Engineer: A tyrosine sits on one strand of our site, with loops and a helix nearby. The target is a DUF4333 domain-containing protein from Mycobacteriaceae: MTTTRKLGAAALIATGLLSFGMSGCSSKEDKKAADDKKSSTSSAPSMSAADLQKSLANRISTATPPQSITCPGDLIGEVGKTEACEVMVNDTTSVQANVTVTGVNGSNIQYDFTPSMTQAQLEKAFSANVSADVTCDAGLDGRVGSSTTCQVSKDGTTDSTTVSVSKVQGLYMSLSTSQS

The starting design is a 66-residue minibinder: MKRRIHLFQLKEAAKEFLEEYAGKNPEFESSTEKGEVYSWRNKKGKRVAIVYFNKNGTATIYIYED

In silico complex, binder last:
């Protein structure tokens, strides 16, 4: 229900290729100076890295808030723009929050986010949880069924293990293994 | 012997999984520096899992295979 209005606004986005020409463009000076380009000179709104971190924290903070959220850059308010922020769940487990802008209404930027684990994040978290050295072929997307193969070494023995995503709850991922 | 391992970033998700998998029959085993260790039994009393509920809020579950 509430998202229906955004879908209606999506009709505004039918021009996708925006420029903000619709309203934005601006002012009258456009006419004079120049016809050149103006149209896209209205600044897209943006959310600073710090503001994006606060916004993400509010959206994901419930009973178990993360230790930190670090976004490397600002989120530019253009549909389709992205930012990947690191969310430290705890000392051994971090994920990426992959943010994508889905709508812009005035200065308000609307976005969705999905998780993933980089190879390094997966190796660190898995290693810590099983107290072993873990090397993986890749990271994991936050999609049930995403998988990779890892080598788990402990006490002189190395086992090949397939690790897959079994559940995703917001930014939190549950993983299952099966030995090969 | 092969074991299946489940890793949970939230211990509540682990508890939900265990309740569906084996019911609500935990048995406390020990406390360690990293957290608490439980055995989980099925409805017939057979131990089916060892579970680590870590102090950092994560959980690791080792499932026994027969």
């Amino acid at each position: 229900m509430t998202t229906t209005r955004k879908l209606g606004a999506a009709a505004l986005i039918a021009t996708g290729l925006l420029s903000f020409g619709m309203s934005g463009c601006s002012s009258k000076e456009d006419k004079k100076a120049a016809d050149d380009k103006k149209s896209s000179t209205s600044s897209a709104p943006s959310m600073s890295a710090a503001d994006l971190q606060k916004s993400l924290a509010n959206r994901i903070s419930t009973a178990t808030p993360p230790q930190s959220i670090t976004c490397p850059g600002d989120l530019i308010g253009e549909v389709g723009k992205t930012e990947a922020c690191e969310v430290m769940v705890n000392d051994t487990t971090s994920v990426q929050a992959n943010v994508t802008v889905t709508g812009v209404n005035g200065s308000n930027i609307q976005y969705d986010f999905t998780p993933s684990m980089t190879q390094a994040q997966l190796e660190k978290a898995f290693s810590a949880n099983v107290s072993a050295d873990v090397t993986c072929d890749a990271g994991l997307d936050g999609r049930v069924g995403s998988s990779t193969t890892c080598q788990v070494s402990k006490d002189g023995t190395t086992d090949s293990t397939t690790v897959s995503v079994s559940k995703v709850q917001g930014l939190y991922m549950s993983l299952s293994t099966s030995q090969s | 012997m092969k074991r299946r391992i489940h890793l949970f970033q939230l211990k509540e998700a682990a508890k939900e999984f265990l309740e569906e998998y084996a019911g609500k029959n935990p048995e406390f085993e020990s406390s360690t520096e990293k957290g608490e260790v439980y055995s989980w039994r099925n409805k017939k009393g057979k131990r089916v899992a060892i579970v680590y509920f870590n102090k950092n809020g994560t959980a690791t579950i080792y499932i026994y295979e027969d």

Analyst: That is target Tyr172, contacted by binder Gln9 and Leu10. The binder's first strand pairs with the target's through backbone hydrogen bonds, Ile5 to Thr177 and Leu7 to Leu175. Every structure and binding outcome here is computed, not measured.

Engineer: Are the binder mutations p.Lys34Phe and p.Thr58Ser together predicted to harm or help the complex?

Analyst: Help, greatly, so this becomes the working design. Loop position 34 loses its hydrogen bond to target Ser131, while strand residue Ser58 only grazes target Asn90 and Asn129. Binder Asn56 gains a hydrogen bond to target Asp91, but the contacts hardly explain so large a gain.

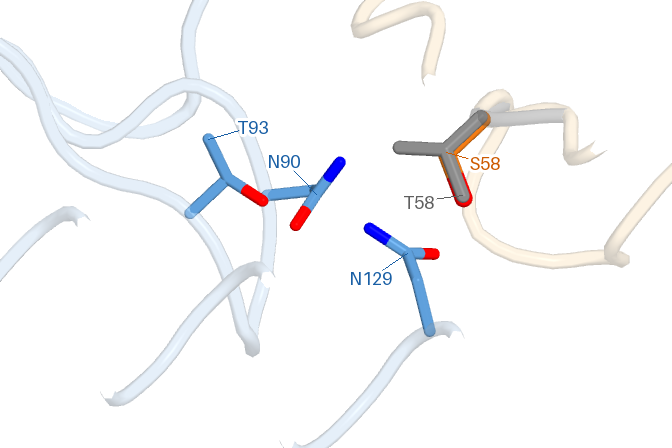
p.Thr58Ser near target Asn90, Thr93 and Asn129, with the old side chain gray, the new one orange and target residues blue. Each close-up shows one of several predicted models, with close polar atoms joined by dashes; the text follows the consensus of the predictions, so the two can differ.

Engineer: True or false: relative to the working design, p.His6Thr with p.Phe8Asp would favor binding.

Analyst: False; predicted binding is far worse, so we drop both. On the first strand, His6 hydrogen-bonds to target Ser176 and Phe8 rests against target Ser174. The candidate has no reliable placement, perhaps because aspartate suits strands poorly and cannot replace the ring's surface.

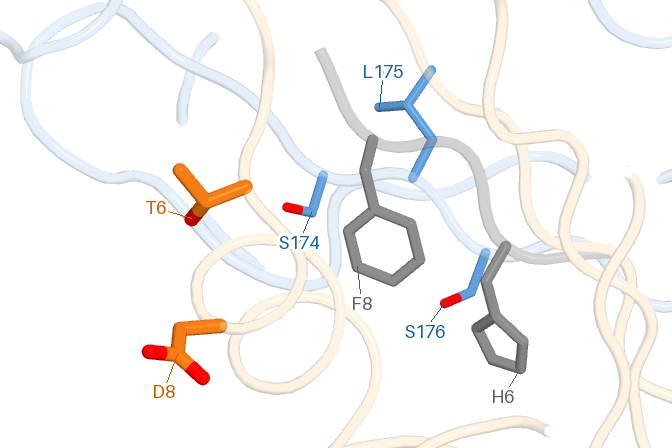
p.His6Thr and p.Phe8Asp overlaid on the earlier pose, with target Ser174, Leu175 and Ser176.

Engineer: Is p.Gln9Met with p.Phe34Lys worth synthesizing for tighter binding?

Analyst: Likely yes; predicted binding improves, and both carry forward. Gln9 contacts target Thr93, Tyr172 and Met173. Met9 gives up a hydrogen bond to the Met173 backbone but also reaches target Val89, Val95 and Met117, a hydrophobic pocket that plausibly suits its flexible, nonpolar chain. The restored Lys34 only brushes target Ala128 and Ser131.

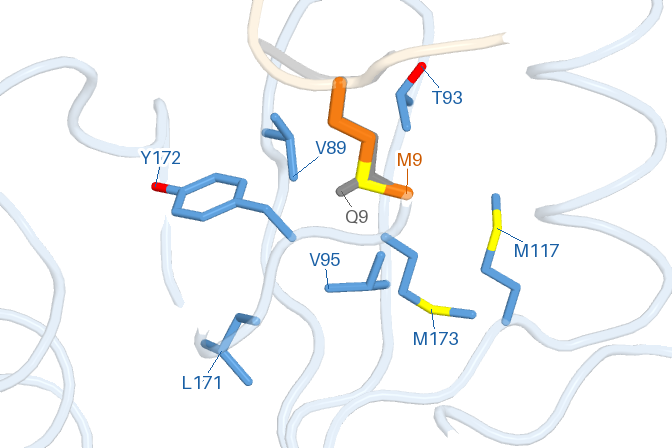
p.Gln9Met among target Val89, Val95, Met117, Tyr172 and Met173.

Engineer: Do p.Met9Val and p.Leu10Val harm or help?

Analyst: They are predicted to harm badly, so the working design stands. Val9 loses target Val95, Met117 and Met173, while Val10 keeps target Tyr172 but loses Thr64. Valine is hydrophobic too, but apparently lacks the reach.

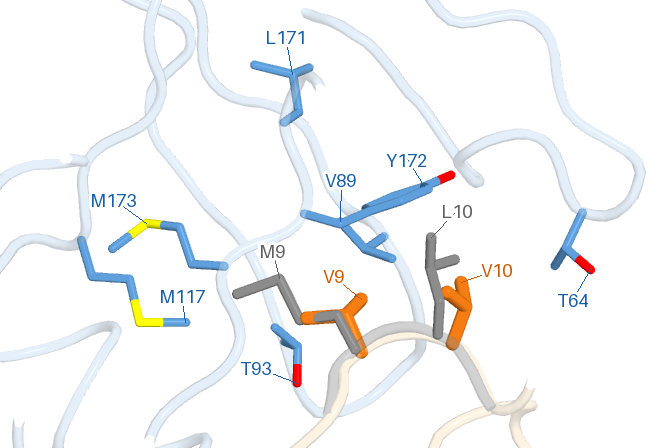
p.Met9Val and p.Leu10Val with target Thr64, Val89, Met117 and Tyr172.

Engineer: True or false: p.Glu12Val plus p.Ala13Tyr would favor binding.

Analyst: False; modelled binding worsens, and neither is kept. In the binder's helix, Val12 loses a faint contact with target Thr64, while Tyr13 settles against target Gln169 and Tyr172. However, binder Glu16 loses its salt bridge to target Lys167, and binder His6 its hydrogen bond to Ser176. The added packing may not repay those losses.

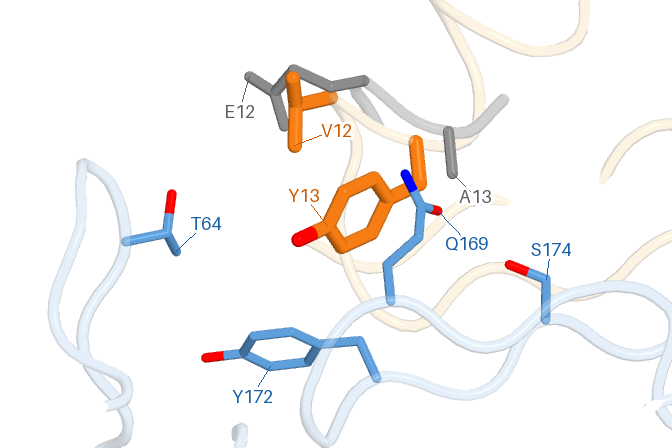
p.Ala13Tyr and p.Glu12Val near target Thr64, Gln169 and Tyr172.

Engineer: Is a candidate with p.Met9His and p.Glu12His worth making?

Analyst: No, it is expected to bind far worse. His9 gains hydrogen bonds to the target Met173 backbone but loses target Val95 and Met117; His12 merely skims target Gln169. Filling the pocket seems to matter more than bonding at its edge.

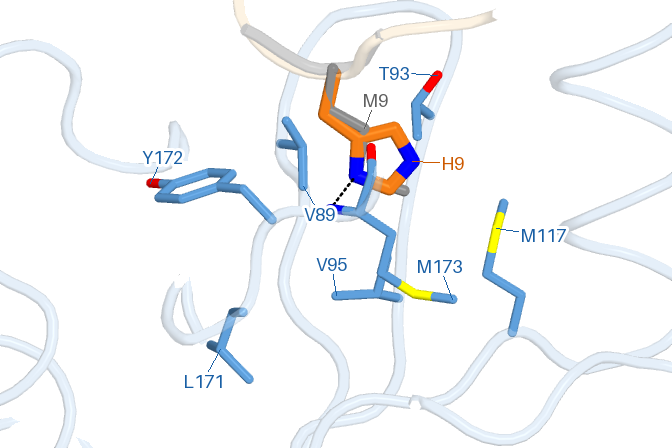
p.Met9His with target Val89, Val95, Met117 and Met173.

Engineer: Would p.Phe8Pro with p.Leu10Ala be harmful or helpful?

Analyst: Very harmful, the prediction says, so both are discarded. The side chains that cover target Ser174, Thr64 and Tyr172 shrink, and no dependable pose emerges. Proline may also distort the pairing strand.

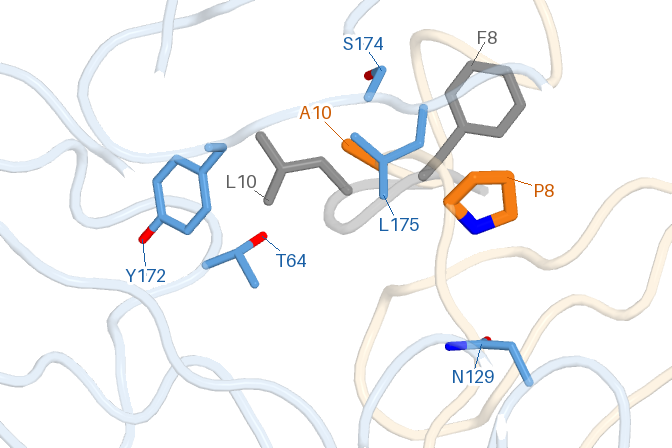
p.Phe8Pro and p.Leu10Ala superimposed on the earlier pose, with target Thr64, Tyr172 and Ser174.

Engineer: True or false: p.Ala49Gly with p.Asn54Phe would favor binding.

Analyst: True; predicted binding improves, making this the working design. Both lie on the binder's fourth strand, where position 49 has no lasting target contact before or after. Asn54 only grazes Asn129 on the target helix, whereas Phe54 lies against it. The broader ring probably helps, though neither mutation appears alone.

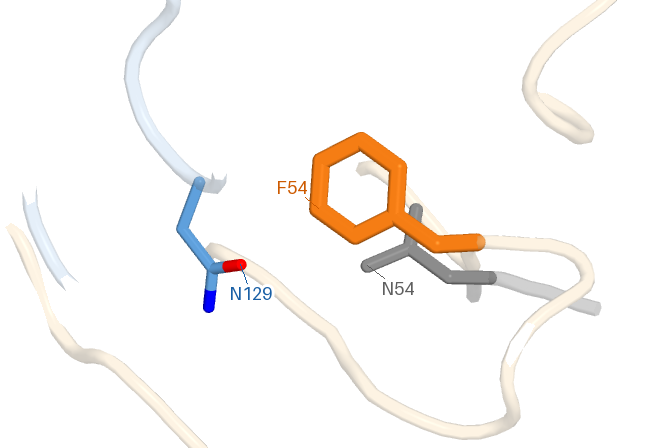
p.Asn54Phe beside target Asn129.

Engineer: Does p.Phe8Gln with p.Phe54His merit synthesis?

Analyst: No, it is predicted to bind far worse. The rings against target Ser174 and Asn129 give way to more polar groups, and the binder's placement becomes uncertain. Every candidate replacing Phe8 so far does this, though each carries a second mutation.

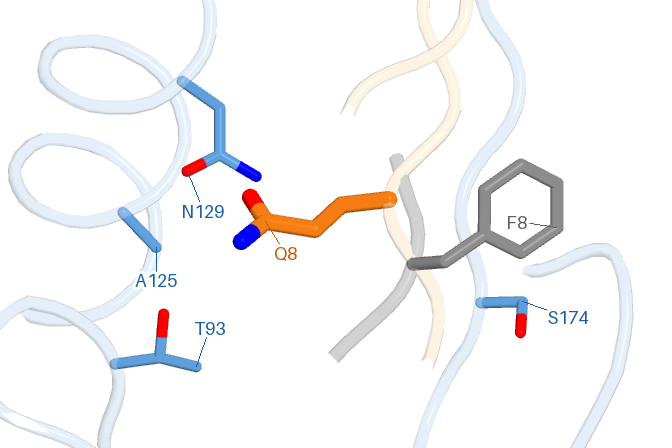
p.Phe8Gln overlaid on the earlier pose, with target Thr93, Ala125, Asn129 and Ser174.

Engineer: Are p.Ile5Met and p.Thr60Ala harmful or helpful?

Analyst: Strongly harmful in the prediction, so we keep neither. Met5 retains isoleucine's contacts with target Val130 and Thr177 and adds Phe126. But Ala60, on the fifth strand, lacks the hydroxyl with which Thr60 hydrogen-bonds to target Asn129, a plausible cost. Binder Leu7 also trades target Leu175 packing for Asn129, and Leu10 leaves target Thr64.

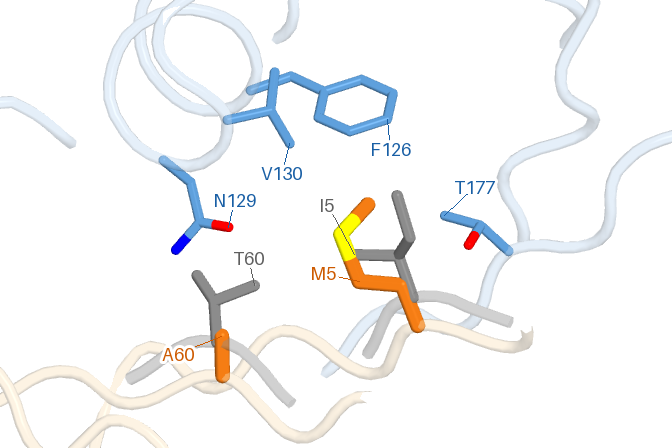
p.Ile5Met and p.Thr60Ala with target Phe126, Asn129, Val130 and Thr177.

Engineer: True or false: p.Leu10Asn plus p.Glu19Lys would favor binding.

Analyst: False; predicted binding is about the same, and the working design stays. Asn10 loses target Thr64 and only brushes Tyr172, while helix position 19 has no steady contact with either charge. New hydrogen bonds from binder Asn56 and Ser58 to target Asn90 may compensate.

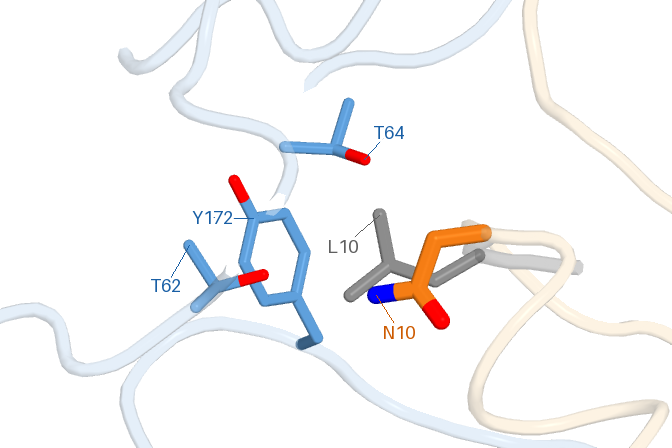
p.Leu10Asn near target Thr62, Thr64 and Tyr172.

Engineer: Is p.Leu10Asn with p.Lys24Val worth making?

Analyst: Probably not; computed binding looks unchanged. Asn10 again gives up leucine's packing, binder Asn56 again bonds to target Asn90, and loop position 24 stays uninvolved. Leucine thus seems dispensable, which suggests the valine pair suffers mainly at position 9.

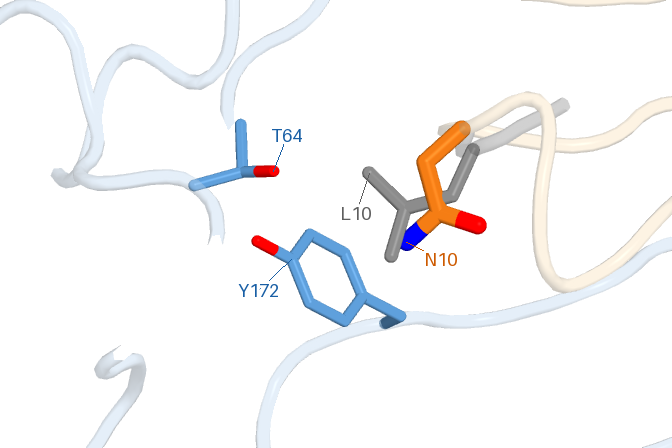
p.Leu10Asn beside target Thr64 and Tyr172.

Engineer: Do p.Arg4Ile and p.Tyr62Gln harm or help?

Analyst: The predicted harm is large, and both are dropped. These strand positions lose light contacts, 4 with target Ser178 and 62 with target Asn129 and Val130. The pose shifts, breaking hydrogen bonds from binder His6 to target Ser176 and Thr60 to the Asn129 backbone. The original residues may brace the interface.

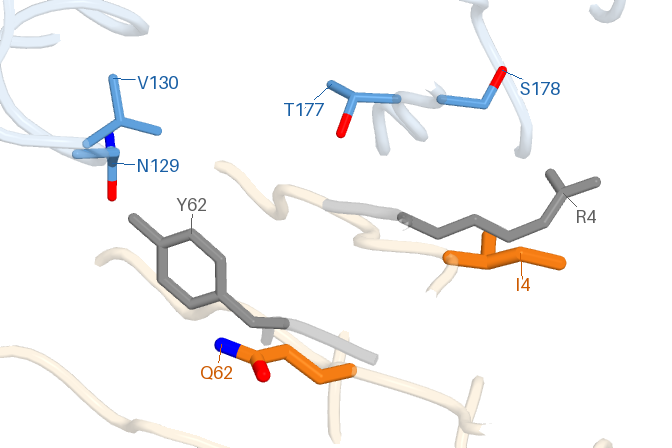
p.Arg4Ile and p.Tyr62Gln with target Asn129, Val130, Thr177 and Ser178.

Engineer: True or false: p.Arg4Lys with p.Tyr62Arg would favor binding.

Analyst: False; predicted binding is much worse. Lys4 keeps the charge but loses target Ser178, while Arg62 grazes the target helix as tyrosine does. Binder Leu7 gains target Asn129, but Phe54 loses it, Leu10 leaves target Thr64, and Asn56 stops bonding to target Thr92. The damage looks indirect.

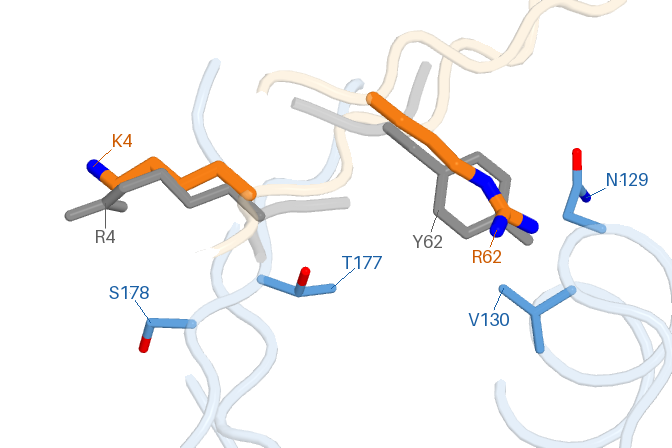
p.Tyr62Arg and p.Arg4Lys near target Asn129, Val130, Thr177 and Ser178.

Engineer: Is p.Arg4Gln with p.Phe54Ile worth synthesizing?

Analyst: No, it is expected to bind worse. Gln4 also misses target Ser178, and Ile54 loses the ring's contact with target Asn129. Binder Asn56 and Thr60 lose their hydrogen bonds to target Thr92 and the Asn129 backbone. Hydrophobicity alone may not suffice at 54, although losing Arg4 could contribute.

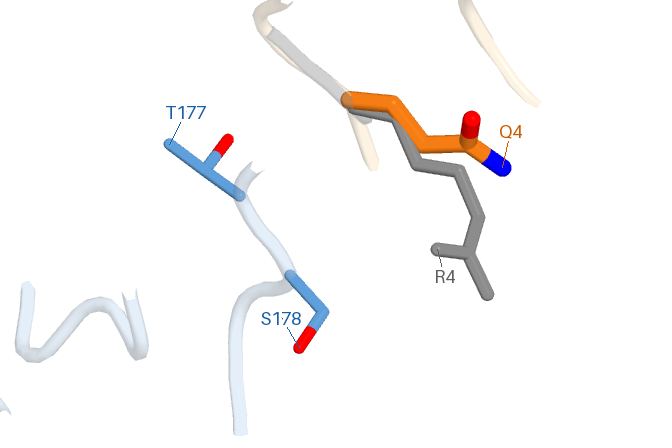
p.Arg4Gln beside target Thr177 and Ser178.

Engineer: Which design is best overall?

Analyst: The one carrying p.Gln9Met, p.Ala49Gly, p.Asn54Phe and p.Thr58Ser. It has a confidently modelled interface and far better predicted binding than the start: MKRRIHLFMLKEAAKEFLEEYAGKNPEFESSTEKGEVYSWRNKKGKRVGIVYFFKNGSATIYIYED

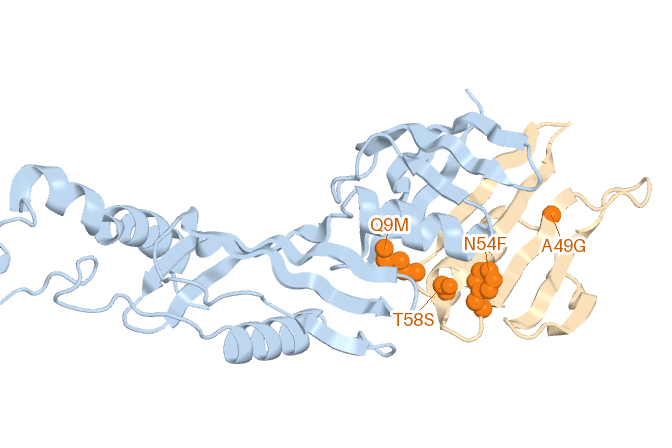
The final complex, target pale blue and binder pale orange, with side chains that differ from the start as orange spheres.

Engineer: What does this target want from a binder?

Analyst: The predictions favor a strand paired with target Leu175 and Thr177, with hydrophobic Ile5 and Leu7 against the target's Val130 and Phe126, His6 bonding to Ser176, and Phe8 covering Ser174. Binder position 9 does best with a long, flexible, nonpolar chain reaching target Val95 and Met117. Target Asn129 suits a phenyl ring at binder position 54 and a hydroxyl at 60. Polar support comes from binder Glu16 to target Lys167, Lys34 to Ser131, and Asn56 to Asp91 and Thr92.

Binder positions 10, 19 and 24 look more forgiving. The predictions argue against short or polar residues at 9, replacing Phe8, Phe54 or Thr60, and disturbing Arg4 or Tyr62 despite their light contacts. Because the mutations come in pairs, each single-position preference remains an inference.